# Fitting a minibinder to 2-oxoglutarate ferredoxin oxidoreductase subunit beta

This site on 2-oxoglutarate ferredoxin oxidoreductase subunit beta posed a mixed chemical problem. Its loops and helices carried nonpolar side chains interspersed with acidic and basic ones, so a binder had to cover the greasy surfaces while accommodating charges of both signs.

The target sequence, possibly one domain of the protein, was: MAFNYDEYLRVEKMPTLWCWGCGDGVILKSIIRAINAIGWDMNDVCLVSGIGCSGRMSSYVNCNTVHTTHGRTLPYATGIKLANPDKHIIVVSGDGDSLAIGGNHTIHACRRNIDINHIIINNFIYGLTNSQTSPTTPKGFWTVTAPGGNIDNQFDICELGIAAGATFVARESVLDPKKIEKVFIEGFKHKGFSLFDINSNCHVNLGRKNKMIEATDMLKWLDSRVLPKRKYDELSPEDKKDKFPTGILKHDTEAKEYCEAYAEYKAKVTAKKGGH

The starting design, a 93-residue minibinder, was: GIPVYLRLGDKIIEFKMDVSGSDAEEKARRAIEILQEMKEIARKLYELTRKKELSPADRLEYSKLLVRIFDLNDELIEIDPNFRLAFFIIAAN

In silico complex, binder last:
């Protein structure tokens, strides 16, 4: 018997409310496939999602779920993990939710190295209905809040996470579903904070504003921005400009996970009291 | 490369496979089969989303078809990575 999707999906919540042709369905499948491959009991999994299209992920996964207010996914997830260190925590949020209002929480979750899996669905636009510039919107791209082109530099989510101290960092795109599944398996097994930059599409709101008239134009642009880390590392500094590596970009197995470090600290303090 | 065509209403989309060897025609035939099944699944999923009320059986069918189309997409990309756009083209039309 093959993989039983009924175990992992809330059938009663179907159909999905995402726009057809967006990458959220690919990401949903990759999450549940990774959980199955690892062998987690869904009763031990908690999925925390923010507001927006990506926030609907918590409606469809058949585990313990929390749908949080804007920018608050990581504080909620941190509280859940601290209270239940044996639970498997997955956070799903958009690039705006994670890097604008929630940016400070993202940075500190990285620094803390708490065992949380943070999946950022990066479609380069903030709020589907508002089509606002997000911190990952490329320079020069047209949005509702930047008519004539965004003048701000974009964040590199992965460089930011690495600099902030995340111990697992990966990038993949919805064009390569099996690669997404593979980095989810490795990152979900990682004992520490895992950050995933998953490049997805928003051709209706972002693509058309930027002369990407055909449904596939935004996807071709996504593909042109990235290449596997091995090949990226072979590029000259000149050729690396506006290119981004894919795959596992950091995997530090030596650093202590936050809940583990806290348990050791607590044991040490208790032992000193007992020792008078 | 071997061309594979997908008809979506009045549009014809070309995928140029980068395969060689004795199994190239078989891979092309399998890709055509997958594309046709994905197109039919997309049609069924769309029809289910337009029903006024979904029965428990309808919701189960939607879940199975959703999984099936993504499994087919995985197989299609494994045949040839030039099919990576196929799901998104089908879904947009």
């Amino acid at each position: 018997m093959a993989f039983n999707y009924d175990e992992y999906l809330r059938v009663e919540k179907m159909p999905t409310l995402w726009c057809w042709g967006c990458g959220d369905g690919v990401i949903l499948k990759s999450i549940i496939r990774a959980i199955n491959a690892i062998g987690w009991d869904m009763n031990d999994v908690c999925l925390v999602s923010g507001i927006g299209c990506s926030g609907r992920m918590s409606s469809y996964v058949n585990c313990n779920t929390v749908h949080t207010t804007h920018g608050r996914t990581l504080p909620y997830a941190t509280g859940i993990k601290l209270a239940n260190p044996d639970k498997h925590i997955i956070v799903v949020s958009g690039d705006g939710d994670s890097l604008a209002i929630g940016g400070n929480h993202t940075i500190h979750a990285c620094r803390r190295n708490i065992d949380i899996n943070h999946i950022i669905i990066n479609n380069f636009i903030y709020g589907l209905t508002n089509s606002q510039t997000s911190p990952t919107t490329p320079k020069g791209f047209w949005t509702v809040t930047a008519p004539g082109g965004n003048i701000d530099n974009q964040f590199d989510i992965c460089e930011l996470g690495i600099a902030a101290g995340a111990t697992f960092v990966a990038r993949e795109s919805v064009l390569d579903p099996k690669k997404i599944e593979k980095v989810f398996i490795e990152g979900f097994k990682h004992k520490g904070f895992s950050l995933f930059d998953i490049n997805s599409n928003c051709h209706v709101n972002l693509g058309r504003k930027n002369k990407m008239i055909e449904a596939t134009d935004m996807l071709k642009w996504l593909d042109s921005r990235v290449l596997p880390k091995r090949k990226y590392d072979e590029l000259s500094p000149e050729d690396k400009k506006d290119k981004f590596p894919t795959g596992i970009l950091k995997h530090d197995t030596e650093a202590k996970e936050y809940c583990e470090a806290y348990a050791e600290y607590k044991a040490k303090v208790t032992a000193k009291k007992g020792g008078h | 490369g071997i061309p594979v065509y997908l008809r979506l209403g009045d549009k014809i989309i070309e995928f140029k496979m980068d395969v060689s060897g004795s199994d190239a025609e078989e891979k092309a035939r399998r890709a055509i089969e997958i594309l046709q099944e994905m197109k039919e699944i997309a049609r069924k999923l769309y029809e289910l989303t337009r029903k006024k009320e979904l029965s428990p059986a309808d919701r189960l069918e939607y879940s199975k078809l959703l999984v099936r189309i993504f499994d087919l997409n995985d197989e299609l990309i494994e045949i040839d990575p030039n099919f990576r756009l196929a799901f998104f083209i089908i879904a947009a039309n």

All structures and outcomes here were computed, not measured, with each change assessed from the interface of a modelled complex. Each trial was compared with the working design, the best variant up to that point.

## Trial 1: Phe88Val

Phe88Val gave a predicted loss and was not kept. In the binder's third helix, Phe88 had rested against target Gly21, Val174, Leu175 and Leu219. Valine reached only target Ala215 and Leu219, suggesting that it was too short to span the nonpolar surface covered by the ring.

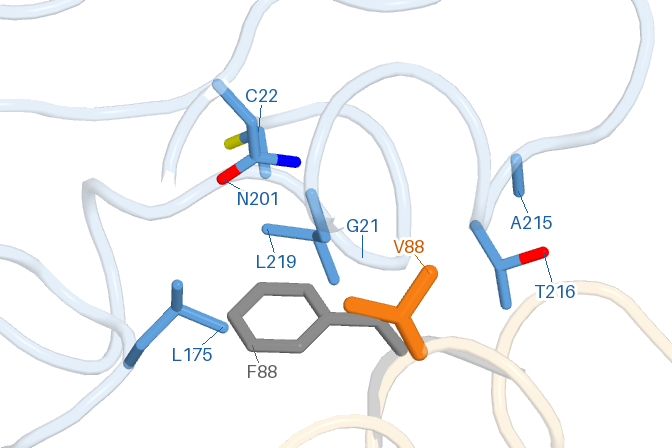
Phe88Val is shown near target Gly21, Leu175, Ala215 and Leu219, with the old side chain gray, the new one orange and target residues blue. In every panel, a dashed line is a polar contact in that particular model; the text follows the consensus of the predictions, so the two can differ.

## Trial 2: Leu60Gln, Val67Leu and Arg84Pro

Together, Leu60Gln, Val67Leu and Arg84Pro were predicted to be strongly deleterious and were dropped. In the binder's second helix, Leu60 had touched target Val11, and Val67 target Tyr5. In the third, Arg84 had lain against target Leu175 and formed salt bridges with Asp176 and Asp223. The variant could not be placed reliably on the target. Proline removes the charge and tends to disrupt helices, but its effect was not isolated.

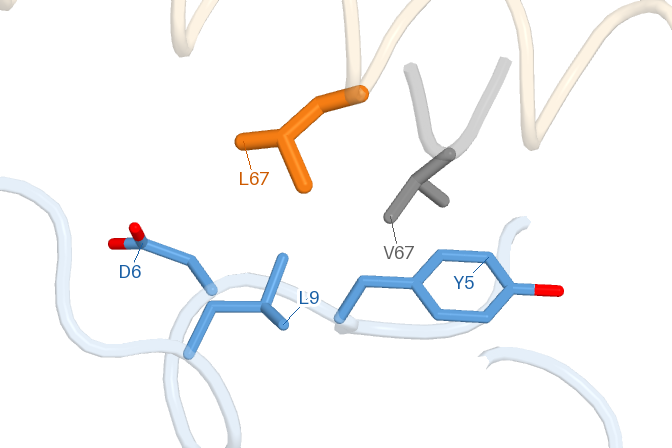
Val67Leu is shown with target Tyr5, Asp6 and Leu9.

## Trial 3: Phe88Tyr

Phe88Tyr was predicted to be neutral, so phenylalanine stayed. Tyrosine still met target Gly21 and Leu219, lost Leu175, and formed a hydrogen bond to the backbone of Val174. Set beside the valine result, this suggested that a large ring mattered here and that an added hydroxyl brought no net advantage.

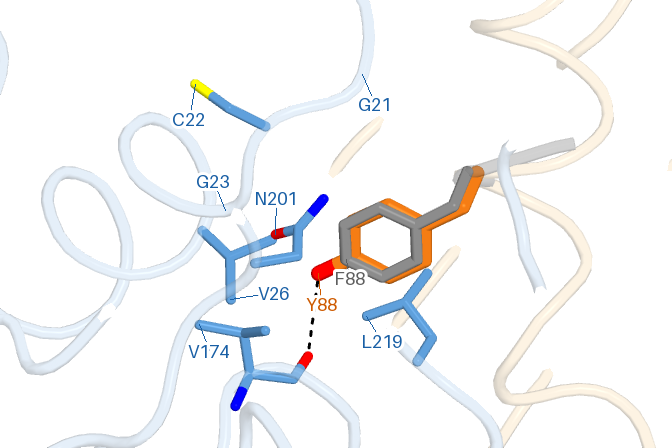
Phe88Tyr is shown among target Gly21, Val174 and Leu219.

## Trial 4: Arg59Trp, Asp74Lys and Phe88Tyr

Combining Arg59Trp, Asp74Lys and Phe88Tyr produced a large predicted loss, and none was retained. In the binder's second helix, Arg59 had hydrogen-bonded to the backbone of target Met14, while Asp74 had paired with target Lys29 and touched Lys178. No dependable binding arrangement emerged for the variant. Since Phe88Tyr alone was tolerated, suspicion fell on the bulky tryptophan, the new positive charge beside target lysines, or both.

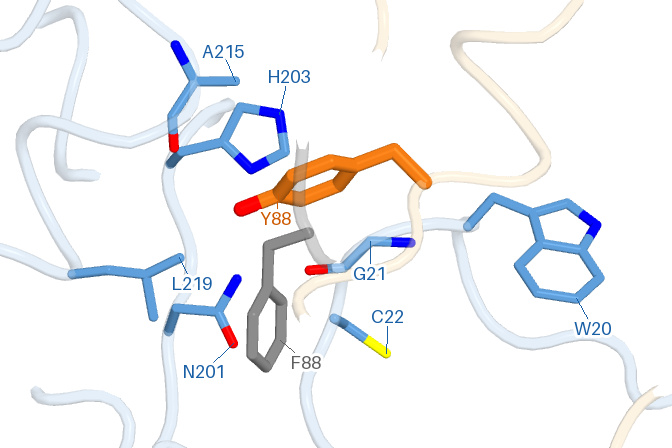
Phe88Tyr is shown near target Trp20, Gly21 and Leu219, with the variant overlaid on the earlier design's pose.

## Trial 5: Ile77Val

Ile77Val made no appreciable difference in silico and was not adopted. Either side chain at this second-helix position touched target Pro177, which binder Asp74 now also reached. Isoleucine's extra carbon therefore seemed dispensable.

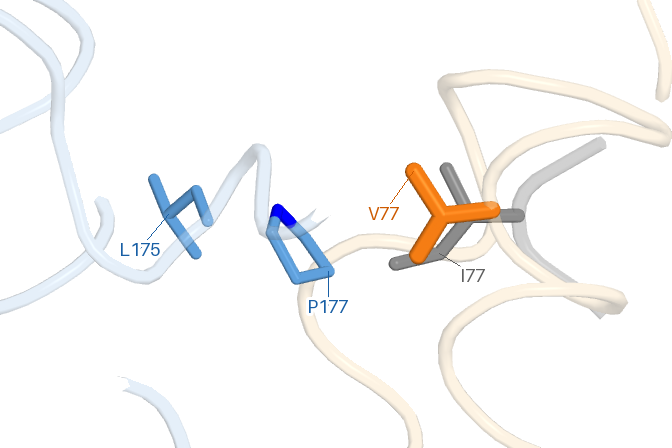
Ile77Val is shown beside target Leu175 and Pro177.

## Trial 6: Thr49Tyr, Tyr62Ser and Leu66Asn

The variant carrying Thr49Tyr, Tyr62Ser and Leu66Asn was expected to be a weaker binder and was set aside. In the binder's first helix, Tyr49 kept threonine's contact with target Pro15 and added Trp20. In the second, Ser62 retained target Pro15 but lost tyrosine's contact with Met14 and hydrogen bond to Thr16. Binder Leu66 had only grazed target Thr16, and asparagine found no consistent partner. Removing the Tyr62 ring was a plausible cause, though the changes were not separated.

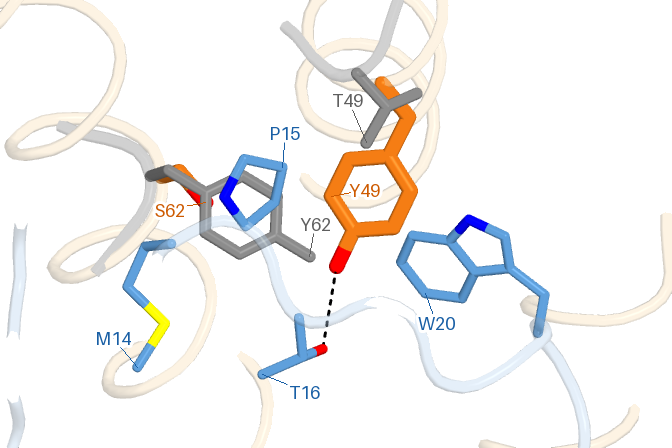
Tyr62Ser and Thr49Tyr are shown with target Met14, Pro15, Thr16 and Trp20.

## Trial 7: Ile89Leu

Ile89Leu was predicted to be neutral, leaving the working design unchanged. Both isomers met target Thr216 from the binder's third helix, so branching appeared unimportant. A salt bridge also arose between binder Lys11 and target Glu214, without evident benefit.

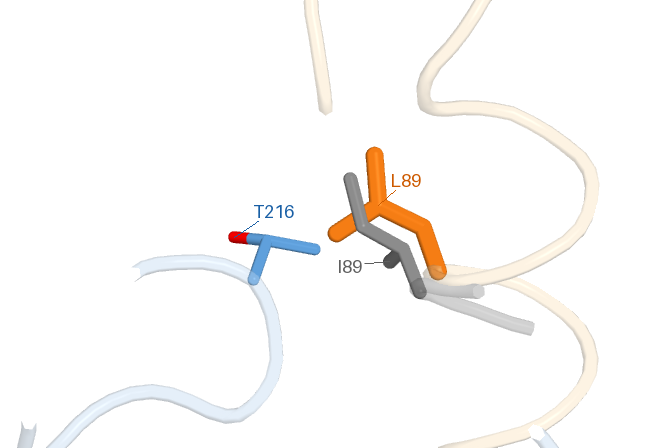
Ile89Leu is shown next to target Thr216.

## Trial 8: Arg84Glu

Arg84Glu underperformed by a wide margin in silico and was rejected. Glutamate lost arginine's salt bridges to target Asp176 and Asp223, along with the Leu175 contact. The binder shifted: its Phe70 left target Gly25 and Val26, and its Asp71 lost a salt bridge to target Lys29. Repulsion between the new carboxylate and the target aspartates probably unsettled the wider interface.

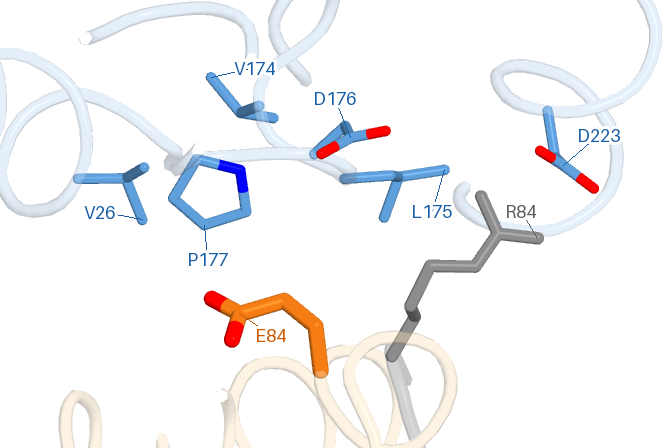
Arg84Glu is shown with target Leu175, Asp176 and Asp223.

## Trial 9: Arg59Ile

Arg59Ile was predicted to be deleterious, and arginine remained. Isoleucine preserved the contact with target Val11 but gave up Glu12 and the hydrogen bond to the Met14 backbone. Binder Thr49 also parted from target Pro15, and binder Leu60 from target Val11. The position apparently called for reach and a hydrogen-bond donor, neither of which isoleucine's side chain supplies.

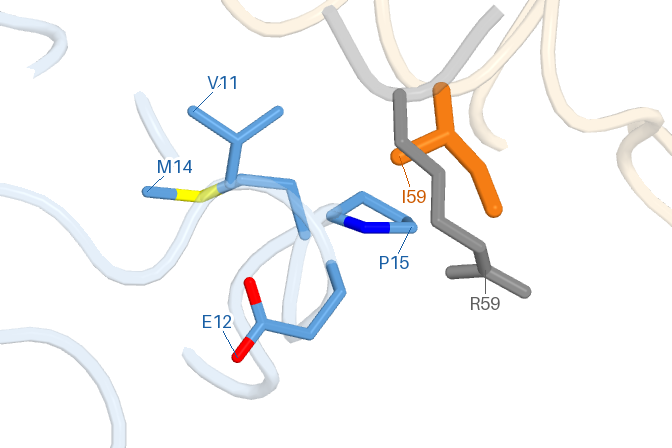
Arg59Ile is shown alongside target Val11, Glu12, Met14 and Pro15.

## Trial 10: Leu45Met

Leu45Met brought neither a predicted gain nor a loss and was not kept. In the binder's first helix, leucine had leaned on target Trp20, which methionine only brushed. A new contact between binder Leu66 and target Met14 may have compensated.

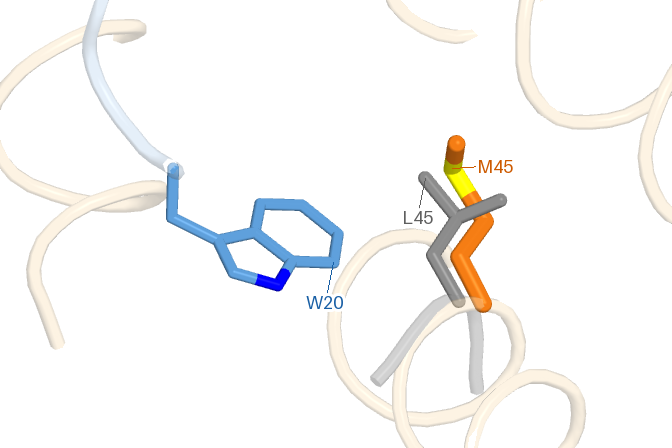
Leu45Met is shown beside target Trp20.

## Trial 11: Leu54Met

Leu54Met roughly matched the working design in silico, so leucine stayed. From a binder loop, both residues lay against target Pro15, as might be expected of nonpolar side chains of similar size.

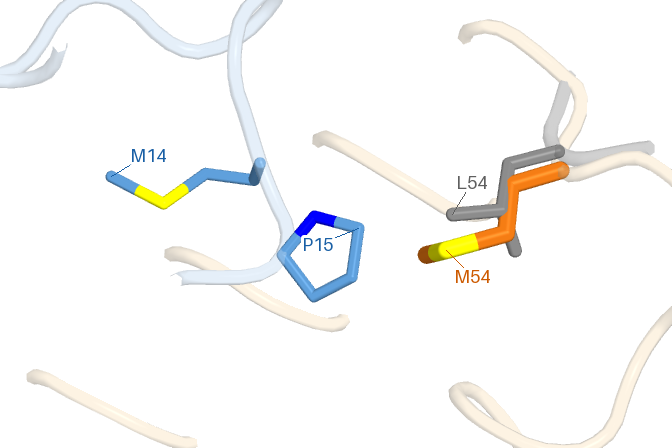
Leu54Met is shown with target Met14 and Pro15.

## Trial 12: Leu54Val, Ser63Asp and Ala91Lys

With Leu54Val, Ser63Asp and Ala91Lys, the design was expected to be a much weaker binder and was discarded. Binder Leu54 had contacted target Pro15, and second-helix Ser63 had skimmed target Leu9, Val11 and Met14. In the binder's third helix, Ala91 had sat against target Trp20. The variant's position on the target was uncertain. Placing charges against these nonpolar surfaces may have been costly, because charged groups resist losing water, but no single change could be blamed.

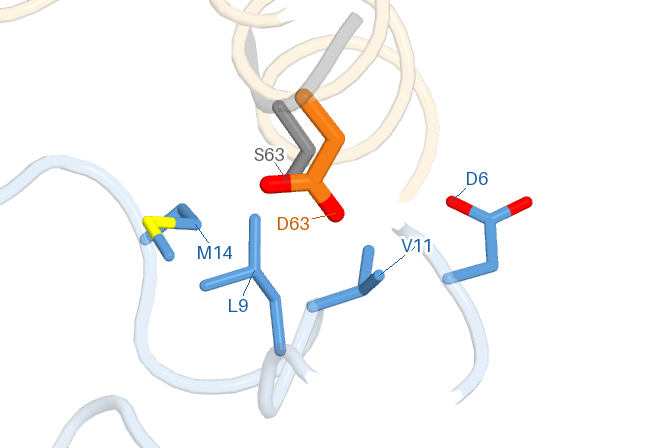
Ser63Asp is shown near target Asp6, Leu9, Val11 and Met14, with the variant superimposed on the earlier design's pose.

## Trial 13: Lys64His

Lys64His gave a predicted gain and entered the working design. Lysine, in the binder's second helix, had made no lasting contact, whereas histidine hydrogen-bonded to target Asp6. Binder Ser63 also settled against target Val11, and binder Phe88 against target Gly23. The shorter, less flexible histidine may have held a polar group in place more readily than lysine could.

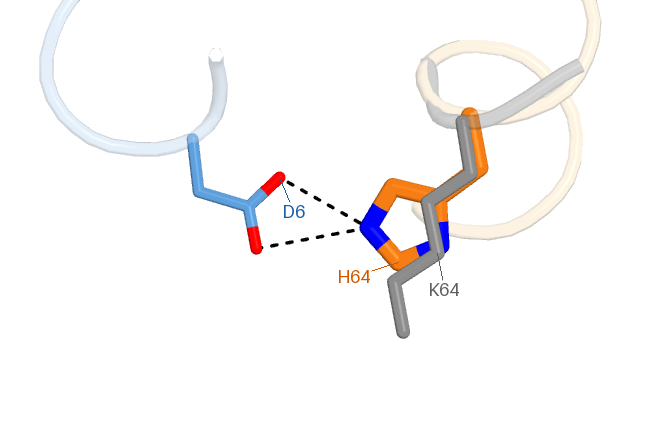
Lys64His is shown with target Asp6.

## Trial 14: Val67Phe

Val67Phe was predicted to be beneficial and was carried forward with His64. Valine had reached only target Tyr5, while phenylalanine also met Leu9, Leu28, Lys29 and Ile32. The ring appeared to fill a largely nonpolar recess, outweighing the loss of the hydrogen bond from binder Tyr62 to target Thr16. The earlier leucine at this position, tested only alongside other changes, had said little about the room available.

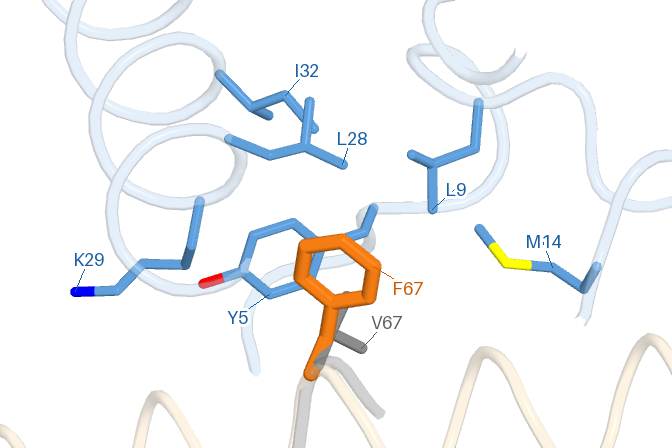
Val67Phe is shown among target Tyr5, Leu9, Leu28, Lys29 and Ile32.

## Trial 15: Arg84Trp

Arg84Trp underperformed the working design in silico and was not retained. Tryptophan lay against target Leu175, Leu219, Lys220 and Asp223, but could not reproduce the salt bridges to Asp176 and Asp223. Broader packing seemed a poor exchange for complementary charge.

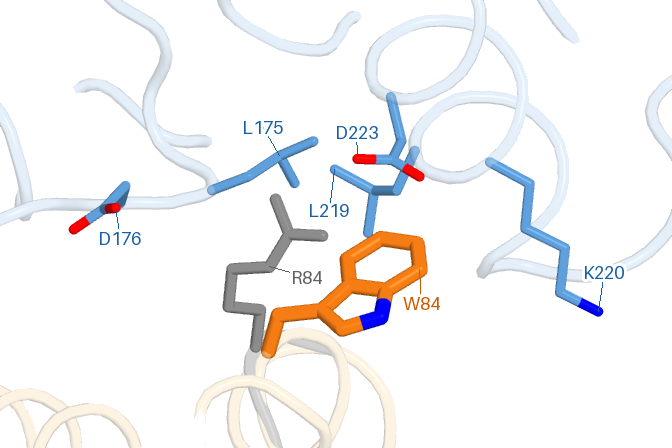
Arg84Trp is shown with target Leu175, Asp176, Leu219, Lys220 and Asp223.

## Trial 16: Tyr46Arg, Phe70Leu and Arg84Lys

The combination of Tyr46Arg, Phe70Leu and Arg84Lys was expected to be a stronger binder and became the working design. In the binder's first helix, Arg46 reached target Trp20, whereas tyrosine had lacked a regular partner. In the second, Leu70 covered target Gly25, Val26 and Lys29, as phenylalanine had. Binder Lys84 preserved the salt bridges to target Asp176 and Asp223. Elsewhere, binder Tyr62 regained its hydrogen bond to target Thr16, and binder Asp71 paired with target Lys29. Arginine can interact favorably with an indole ring, but the gain could be assigned only to the set.

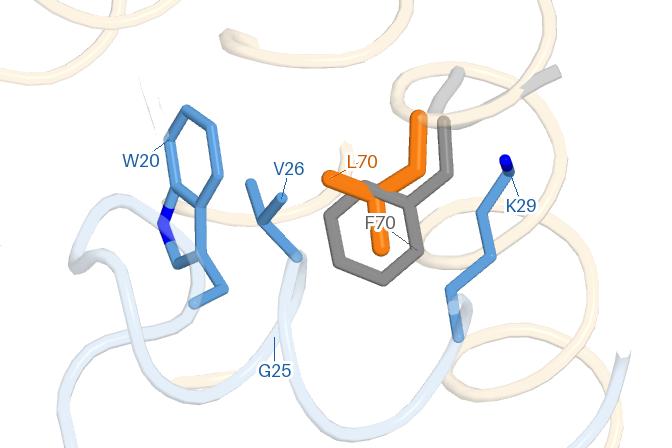
Phe70Leu is shown near target Trp20, Gly25, Val26 and Lys29.

## The resulting design

The best design overall carried Tyr46Arg, Lys64His, Val67Phe, Phe70Leu and Arg84Lys. It far outperformed the starting design in silico, and its interface was predicted with confidence.

Its sequence was: GIPVYLRLGDKIIEFKMDVSGSDAEEKARRAIEILQEMKEIARKLRELTRKKELSPADRLEYSHLLFRILDLNDELIEIDPNFKLAFFIIAAN

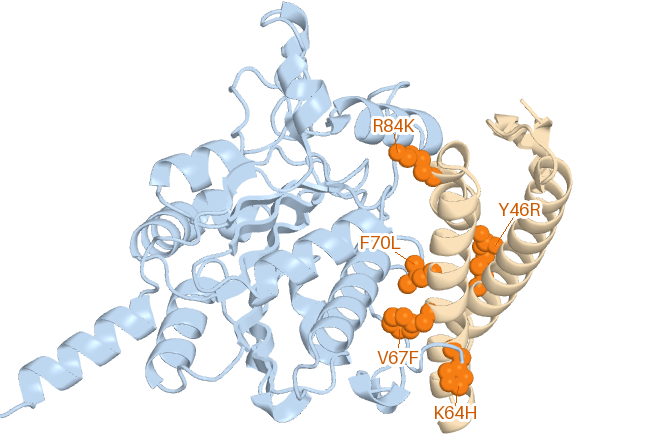
The whole final complex is shown with the target pale blue, the binder pale orange and side chains that differ from the start as orange spheres.

## What this target wants from a binder

The predictions favored aromatic rings at binder position 67, facing target Tyr5, Leu9, Leu28 and Ile32, and at position 88, facing target Gly21, Val174 and Leu219. Among polar residues, they favored a positive charge at binder position 84 for target Asp176 and Asp223, arginine at 59 for the target Met14 backbone, and histidine at 64 for target Asp6. Support for binder Arg46, Tyr62, Leu70 and Asp74 was less direct, coming from combined changes. Binder positions 45, 54, 77 and 89 tolerated similar nonpolar replacements.

The predictions argued against valine in place of the ring at 88, isoleucine at 59, and removing or especially reversing the charge at 84. More tentatively, they disfavored proline within the third helix, lysine at 74, and charges at 63 or 91, where the binder faced nonpolar target surface.